Antibody edits against a DUF2493 domain-containing protein

The target is a DUF2493 domain-containing protein from Pseudomonadota: MTIIVCGGRHFSNYSYLHGFLNCLNIIRPITRIRHGNASGADTYADEWARNLGIPREPCPAHWVRYGKAAGPIRNGDMLSMGDVDLVVAFPGGRGTADMVEQAKAAGVGVILA

The starting antibody Fv, numbered sequentially along each chain: VH: QVQLQQSGPELVKPGASVKISCKASGYTFTDSPMNWVKQRPGQGLEWIGRIILRYDYTNYSEKFKGKATLTADKSSSTAYMHLSSLTSVDSAVYFCARGPKGTVGGYYLEYWGQGTSVTVSS VL: DILLTQSPAILSVSPGERVSLSCRASQSVSKFLHWYQQRTNGSPRPLIKYASQLLSGIPSRFSGSGSGTDFTLNINSVESEDIADYFCQQGKGLLLTFGAGTKLELK

Modelled complex:
Amino acid sequence: MTIIVCGGRHFSNYSYLHGFLNCLNIIRPITRIRHGNASGADTYADEWARNLGIPREPCPAHWVRYGKAAGPIRNGDMLSMGDVDLVVAFPGGRGTADMVEQAKAAGVGVILA
Amino acid sequence: QVQLQQSGPELVKPGASVKISCKASGYTFTDSPMNWVKQRPGQGLEWIGRIILRYDYTNYSEKFKGKATLTADKSSSTAYMHLSSLTSVDSAVYFCARGPKGTVGGYYLEYWGQGTSVTVSS
Amino acid sequence: DILLTQSPAILSVSPGERVSLSCRASQSVSKFLHWYQQRTNGSPRPLIKYASQLLSGIPSRFSGSGSGTDFTLNINSVESEDIADYFCQQGKGLLLTFGAGTKLELK
Repeated sequence: MTIIVCGGRHFSNYSYLHGFLNCLNIIRPITRIRHGNASGADTYADEWARNLGIPREPCPAHWVRYGKAAGPIRNGDMLSMGDVDLVVAFPGGRGTADMVEQAKAAGVGVILA
Repeated sequence: QVQLQQSGPELVKPGASVKISCKASGYTFTDSPMNWVKQRPGQGLEWIGRIILRYDYTNYSEKFKGKATLTADKSSSTAYMHLSSLTSVDSAVYFCARGPKGTVGGYYLEYWGQGTSVTVSS
Repeated sequence: DILLTQSPAILSVSPGERVSLSCRASQSVSKFLHWYQQRTNGSPRPLIKYASQLLSGIPSRFSGSGSGTDFTLNINSVESEDIADYFCQQGKGLLLTFGAGTKLELK
């Protein structure tokens, strides 16, 4: 499945994130990850996927172009870029909450990790 | 309930401009994006643009860049569209339409205003 | 821009017939394809969101299917109140586009 990973920029529990994704991957094989290319949870998810040879799709926000709307626009784009089966949300702030809200509006399942 | 109430019909001369209003009620105005759509008589729908009220960001269809300007007054829960340099091809019904709560783009248009007729007469 | 091609442009039917309206996208929109009904002198009304999800208050004779580039709106047994224009709309990214529409009319 293709998943989106989100979470806080200051999320520091690397072992928890890797353990959670390992367990999820056993239950439902992860074939591609998408993330916002931010620090914290996004970086750890990217490292997890790289270590396992799983395709990664970093989606940076375009702050110069969109200003304070950049994060929310990038989150919407991640949902619409292609087939997304699941959003996995680790603890985070407003950006993570926005990702979850948009996923629900798009009818994409959400796991709060 | 959610209502989008648009301003009344406009009859204008070529070269003039017009400003159409869309007053929103029944929800928190800044929680949902406001879109504008054009429909010429007997024709289909054309998306003009969107204002993302939560983040003060506006984007336009390429065809309407330089023609339409989208603004809003958050204190009155009213969205506006300004159309400039009007010609006969601008004669149409213009709709405001709200996206789903919490969205910024890539979604359907959940609630629609009643439409505002603009007629450009020579 | 993503082009949406609706076919047929006009469909003449008798009450009780099953109809299928096509919408084809020039590139994949995943499931982000939506359907609207517009009666004469009315505002567009959302019928189906995300390819197949029926909006509240829409009769069950309406259904939608498809993903990617090819989408279908079905009306199982057409009623006289279904005479209208039908539009598909995609919303991938920040841009929205509409198809040119299908006019449904009585024979």

All structures here are computed, and every outcome rests on a predicted interface score rather than a measurement.

1. What happens with heavy-chain Y55I + light-chain K92L, when Tyr55 rests on the target's Ala69 and Pro72, and Lys92 on its Ser80 and Met81? Prediction: affinity is much lower, and the starting design remains the template. The variant cannot be placed reliably. Isoleucine may cover that helix surface less well than a flat ring, but either edit could be responsible.

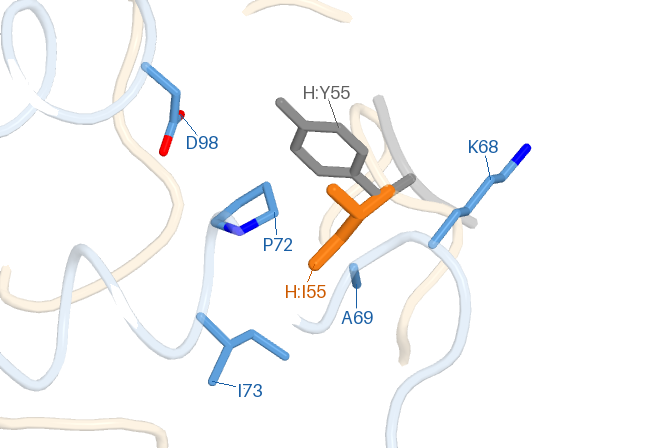
Heavy-chain Y55I overlaid on the template's pose near target Lys68, Ala69 and Pro72, with old side chains gray, new ones orange and target residues blue. Only one of the repeated predictions is pictured each time, with dashes for its possible hydrogen bonds; the text follows the consensus of the predictions, so the two can differ.

2. Heavy-chain Asp56 forms a salt bridge with target Lys68, and light-chain Gly93 hydrogen-bonds through its backbone to target Ser80. How does heavy-chain D56N + light-chain G93A fare? Prediction: binding is greatly reduced, so the template stands. Neither new residue keeps a stable contact, and heavy-chain Tyr57 and light-chain Leu94 leave target Ile73. Asparagine lacks the charge to pair with lysine, and alanine may restrict the loop's backbone.

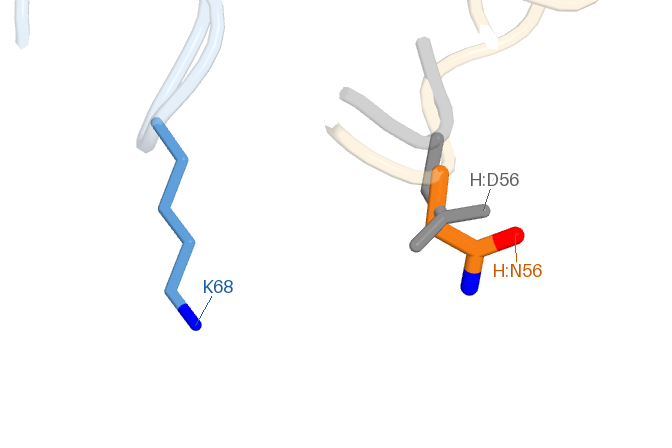
Heavy-chain D56N with target Lys68.

3. What about heavy-chain G105V + light-chain F32G, where Gly105 has no lasting contact and Phe32 lies against target Leu79, Ser80 and Ala106? Prediction: the pair boosts binding and becomes the template. The pose shifts: Val105 meets target Ile73 and Gly76, and Gly32 forms a backbone-to-backbone hydrogen bond with target Met81, although heavy-chain Asp56 loses its salt bridge. Removing the ring plausibly lets the light-chain loop approach, while valine adds nonpolar contact.

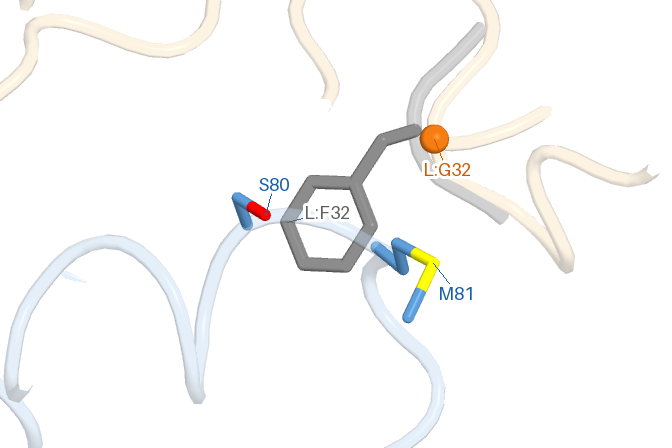
Light-chain F32G near target Ser80 and Met81, with the earlier binder overlaid on the new pose.

4. Light-chain Val29 only grazes target Met81, while Gly32 bonds to its backbone. What does light-chain V29G + G32D do? Prediction: it sharply weakens binding, and the template is kept. Both positions lose contact, and light-chain Ser30 leaves target Met81 and Asp83. The heavy-chain Asp56 salt bridge returns without compensating. Aspartate may hinder the close backbone approach, and glycine at 29 may loosen the loop.

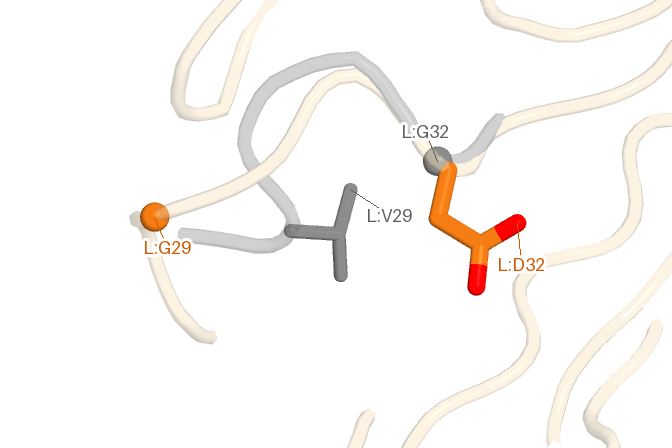
Light-chain V29G + G32D, with the earlier binder overlaid on the new pose and no target residue near enough to draw.

5. How does the interface respond to heavy-chain R54D + light-chain K31H? Arg54 pairs with target Glu101, while Lys31 bonds to the target's Met81 backbone and touches Gly82. Prediction: affinity is lower, and neither edit is kept. His31 preserves both contacts, whereas Asp54 has no stable partner. The likelier cost is the lost salt bridge, with an acid now placed near a glutamate.

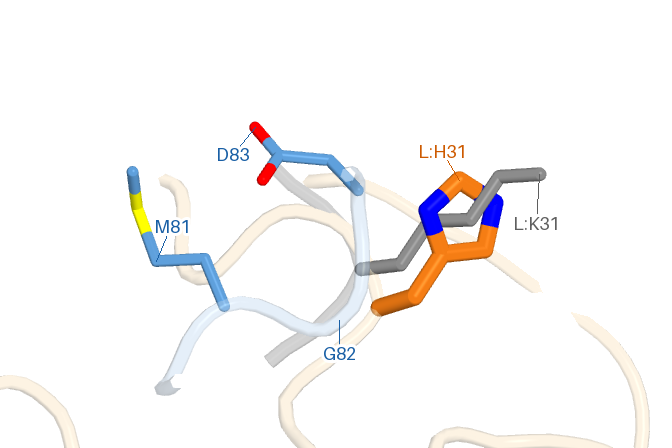
Light-chain K31H with target Met81, Gly82 and Asp83.

6. What follows from heavy-chain R54G + Y55D, at neighbors that contact target Glu101 and the Ala69–Pro72 surface, respectively? Prediction: the variant is far inferior by the score and is discarded. No dependable pose emerges. Losing both a charge pair and a ring over nonpolar residues probably unseats this loop, consistent with trials 1 and 5.

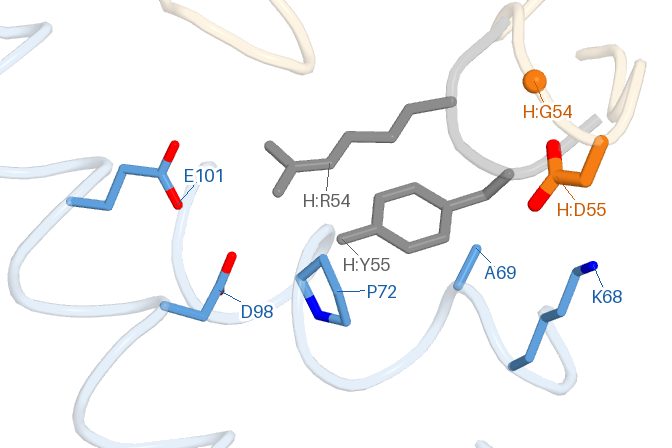
Heavy-chain R54G + Y55D overlaid on the template's pose near target Ala69, Pro72 and Glu101.

7. Heavy-chain Tyr57 sits against target Tyr66, Ala69 and Ile73, and light-chain Leu94 against Tyr66 and Ile73. What is the effect of heavy-chain Y57F + light-chain L94I? Prediction: binding is improved, and both edits enter the template. Phe57 keeps the same partners, Ile94 holds Tyr66, and heavy-chain Val105 also reaches target Asp77. This largely nonpolar patch apparently needs no hydroxyl, though the contacts do not show which edit helps.

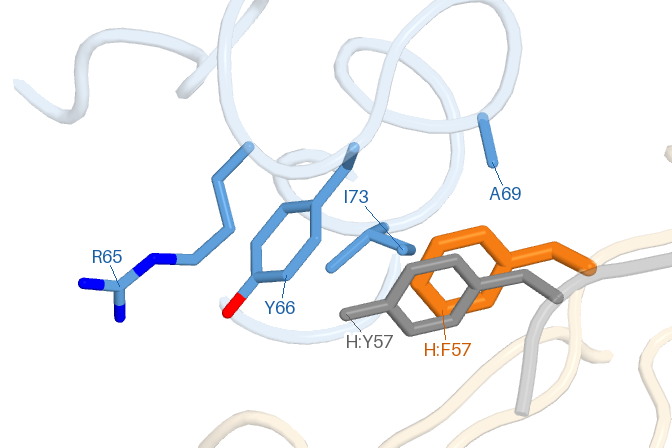
Heavy-chain Y57F with target Arg65, Tyr66, Ala69 and Ile73.

8. What comes of heavy-chain G102P + light-chain Y50F, given that Gly102 brushes target Glu101, Gln102 and Ala105, and Tyr50 rests on target Gly82? Prediction: binding is diminished, leaving the template in place. Pro102 skims only Ala105, Phe50 adds target Met81, and heavy-chain Val105 loses Asp77. Proline may constrain a loop that benefits from glycine's freedom, but the missing hydroxyl could also matter.

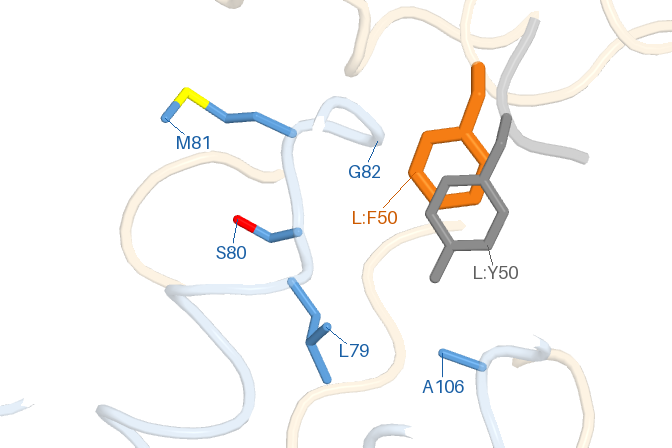
Light-chain Y50F with target Met81, Gly82 and Ala106.

9. Heavy-chain Val105 covers target Ile73, Gly76 and Asp77, while heavy-chain Glu110 has no persistent contact. Where does heavy-chain V105G + E110D lead? Prediction: affinity is far lower, and Val105 and Glu110 stay. Neither replacement engages the target, although heavy-chain Tyr107 gains contacts with Gly76 and Gln102. Together with trial 3, this suggests that valine's packing is valuable, though an indirect effect of Asp110 remains possible.

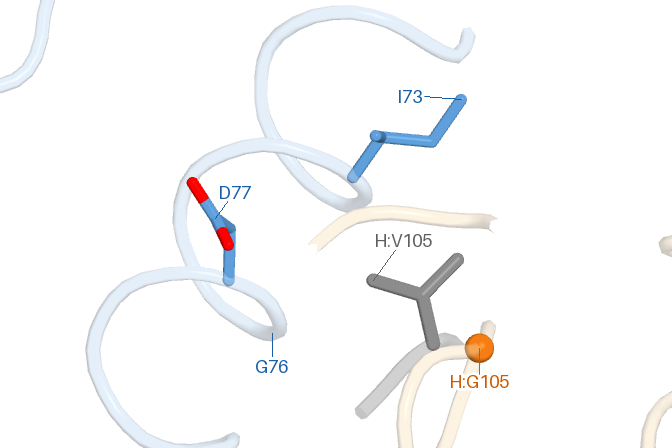
Heavy-chain V105G with target Ile73, Gly76 and Asp77.

10. And light-chain S30R + G32S? Ser30 touches target Met81 and hydrogen-bonds to Asp83, and Gly32 bonds to the Met81 backbone. Prediction: the variant is inferior by the score, so the template holds. Arg30 forms salt bridges with target Glu57 and Asp83 but also approaches target Arg32 and Arg34. Light-chain Ser32 keeps the backbone bond and adds one to target Ser80. Repulsion between arginines may outweigh these gains, or even serine may be too large at 32.

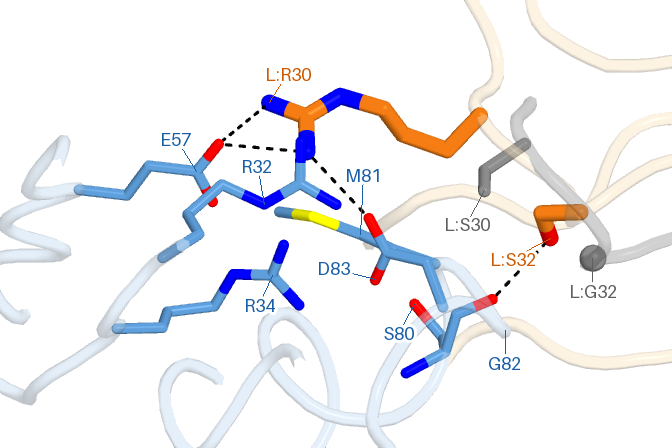
Light-chain S30R + G32S with target Arg32, Arg34, Glu57, Ser80, Met81 and Asp83.

11. Light-chain Tyr50 contacts target Gly82, and light-chain Gly91 lies just within reach of target Ser80. How does light-chain Y50L + G91K compare? Prediction: binding is strongly weakened, and the edits are dropped. Leu50 retains Gly82, and Lys91 forms a salt bridge with target Asp77. However, heavy-chain Val105 loses Gly76 and Asp77, and heavy-chain Phe57 loses Ile73. The long lysine may gain its partner by displacing the surrounding packing.

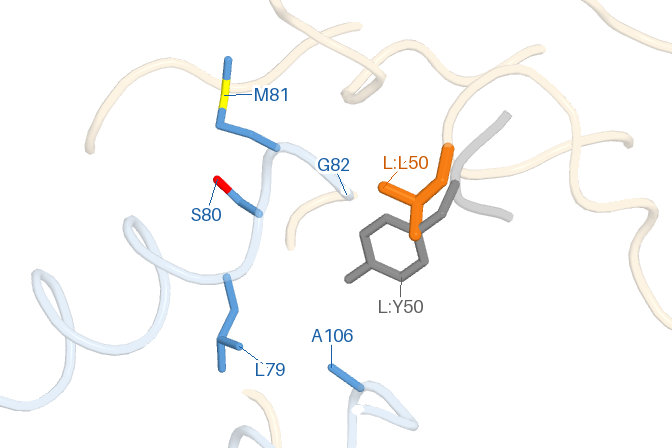
Light-chain Y50L with target Met81, Gly82 and Ala106.

12. What of heavy-chain T103S + light-chain V29I, where Thr103 lightly touches target Gln102 and Ala105, and Val29 grazes target Met81? Prediction: affinity is higher, making this the template. Both contacts remain marginal, but heavy-chain Pro100 now meets Ala105, and heavy-chain Tyr107 hydrogen-bonds to Gln102's side chain and backbone. Meanwhile, heavy-chain Val105 gives up Gly76 and Asp77, and light-chain Ser30 loses its Asp83 hydrogen bond. The benefit is probably indirect, through how the loops settle.

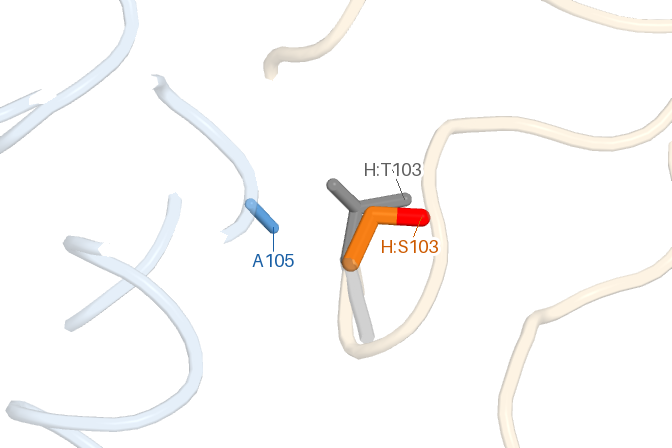
Heavy-chain T103S with target Ala105.

13. Heavy-chain Pro100 rests on target Ala105, and light-chain Gly93 now bonds through its backbone to target Asp77. What does heavy-chain P100M + light-chain G93A bring? Prediction: binding is much reduced, and the template is retained. Met100 meets target Ala106 instead, Ala93 keeps the bond, and heavy-chain Tyr107 loses its hold on Gln102. Proline may help position Tyr107, but G93A also appeared in trial 2 and could share the cost.

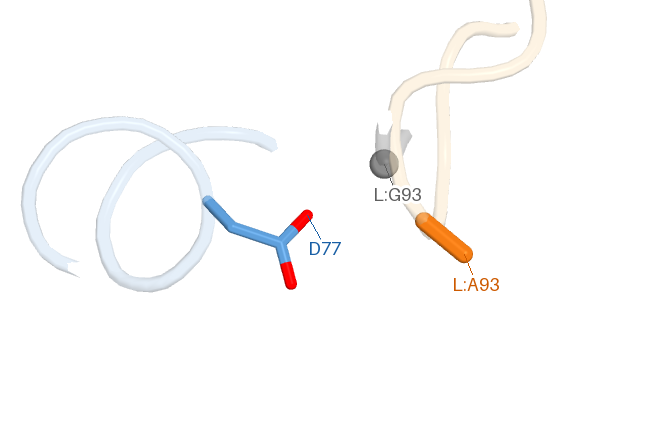
Light-chain G93A with target Asp77.

14. What happens with light-chain G32N + L95P, when Gly32 bonds to the target's Met81 backbone and Leu95 makes no regular contact? Prediction: the variant is far inferior by the score and is set aside. Asn32 loses that bond and merely brushes target Ser80, while Pro95 makes no steady contact. Heavy-chain Ile52 and Pro100 also lose packing. Position 32 again seems short of room, although proline could distort its own loop.

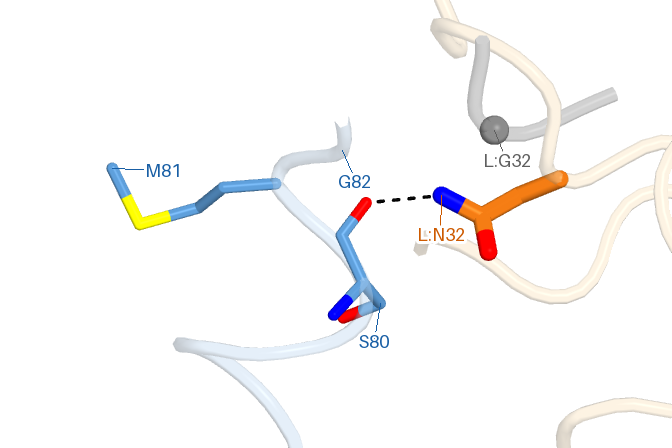
Light-chain G32N with target Ser80, Met81 and Gly82.

15. Heavy-chain Gly102 skims target Glu101, Gln102 and Ala105, and heavy-chain Val105 sits on target Ile73. How does heavy-chain G102N + V105Y fare? Prediction: binding is greatly diminished, and the template stays. Asn102 remains peripheral, while Tyr105 trades Ile73 for Gly76 and hydrogen bonds with Asp77. Heavy-chain Pro100 leaves Ala105, and Tyr107 loses its packing and backbone bond with Gln102. The larger residues may pull this loop away from its earlier partners.

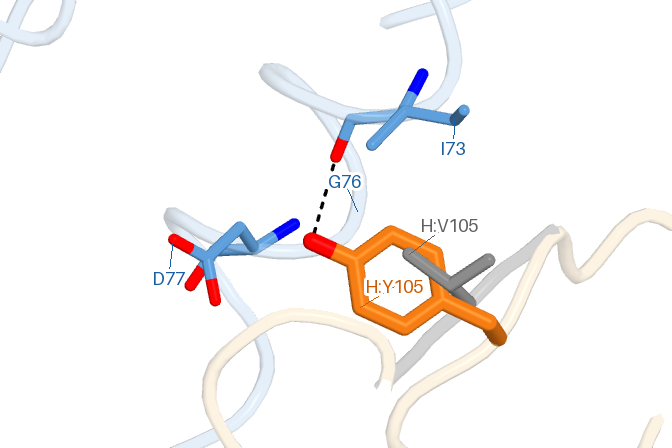
Heavy-chain V105Y with target Ile73, Gly76 and Asp77.

The best design comes from trial 12 and carries heavy-chain Y57F + T103S + G105V and light-chain V29I + F32G + L94I. Its interface is modelled confidently, and its predicted affinity is far higher than the starting design's.

Its sequence: VH: QVQLQQSGPELVKPGASVKISCKASGYTFTDSPMNWVKQRPGQGLEWIGRIILRYDFTNYSEKFKGKATLTADKSSSTAYMHLSSLTSVDSAVYFCARGPKGSVVGYYLEYWGQGTSVTVSS VL: DILLTQSPAILSVSPGERVSLSCRASQSISKGLHWYQQRTNGSPRPLIKYASQLLSGIPSRFSGSGSGTDFTLNINSVESEDIADYFCQQGKGILLTFGAGTKLELK

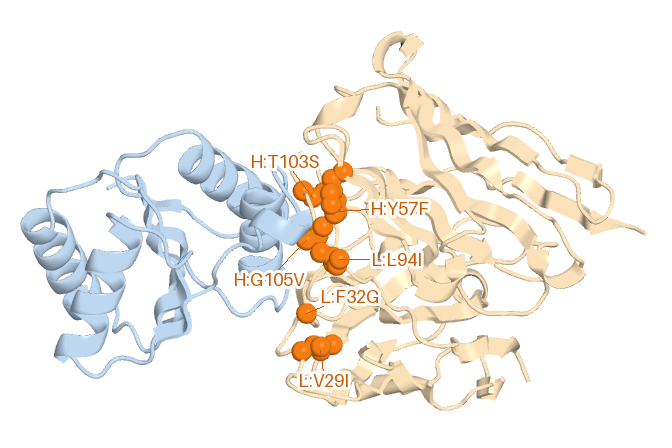
The whole final complex, with the target pale blue, the binder pale orange and side chains that differ from the start as orange spheres.

What does this target want? Because edits came in pairs, single-position preferences are inferences. The predictions favor nonpolar cover for target Tyr66, Ala69, Pro72 and Ile73: rings at heavy-chain 55 and 57, and branched side chains at heavy-chain 52, 104 and 105 and light-chain 94. They favor complementary charges alongside, with heavy-chain Arg54 facing target Glu101 and Asp56 facing Lys68. Heavy-chain Pro100 and Tyr107 hold the target's Gln102–Ala106 stretch, while light-chain Gly32 and Gly93 offer backbone bonds to target Met81 and Asp77.

The predictions disfavor replacing those glycines or heavy-chain Gly102, removing the heavy-chain Tyr55 ring or Arg54 charge, and putting either glycine or tyrosine at heavy-chain 105. They also argue against new salt bridges that bring like charges together or come at the expense of existing packing.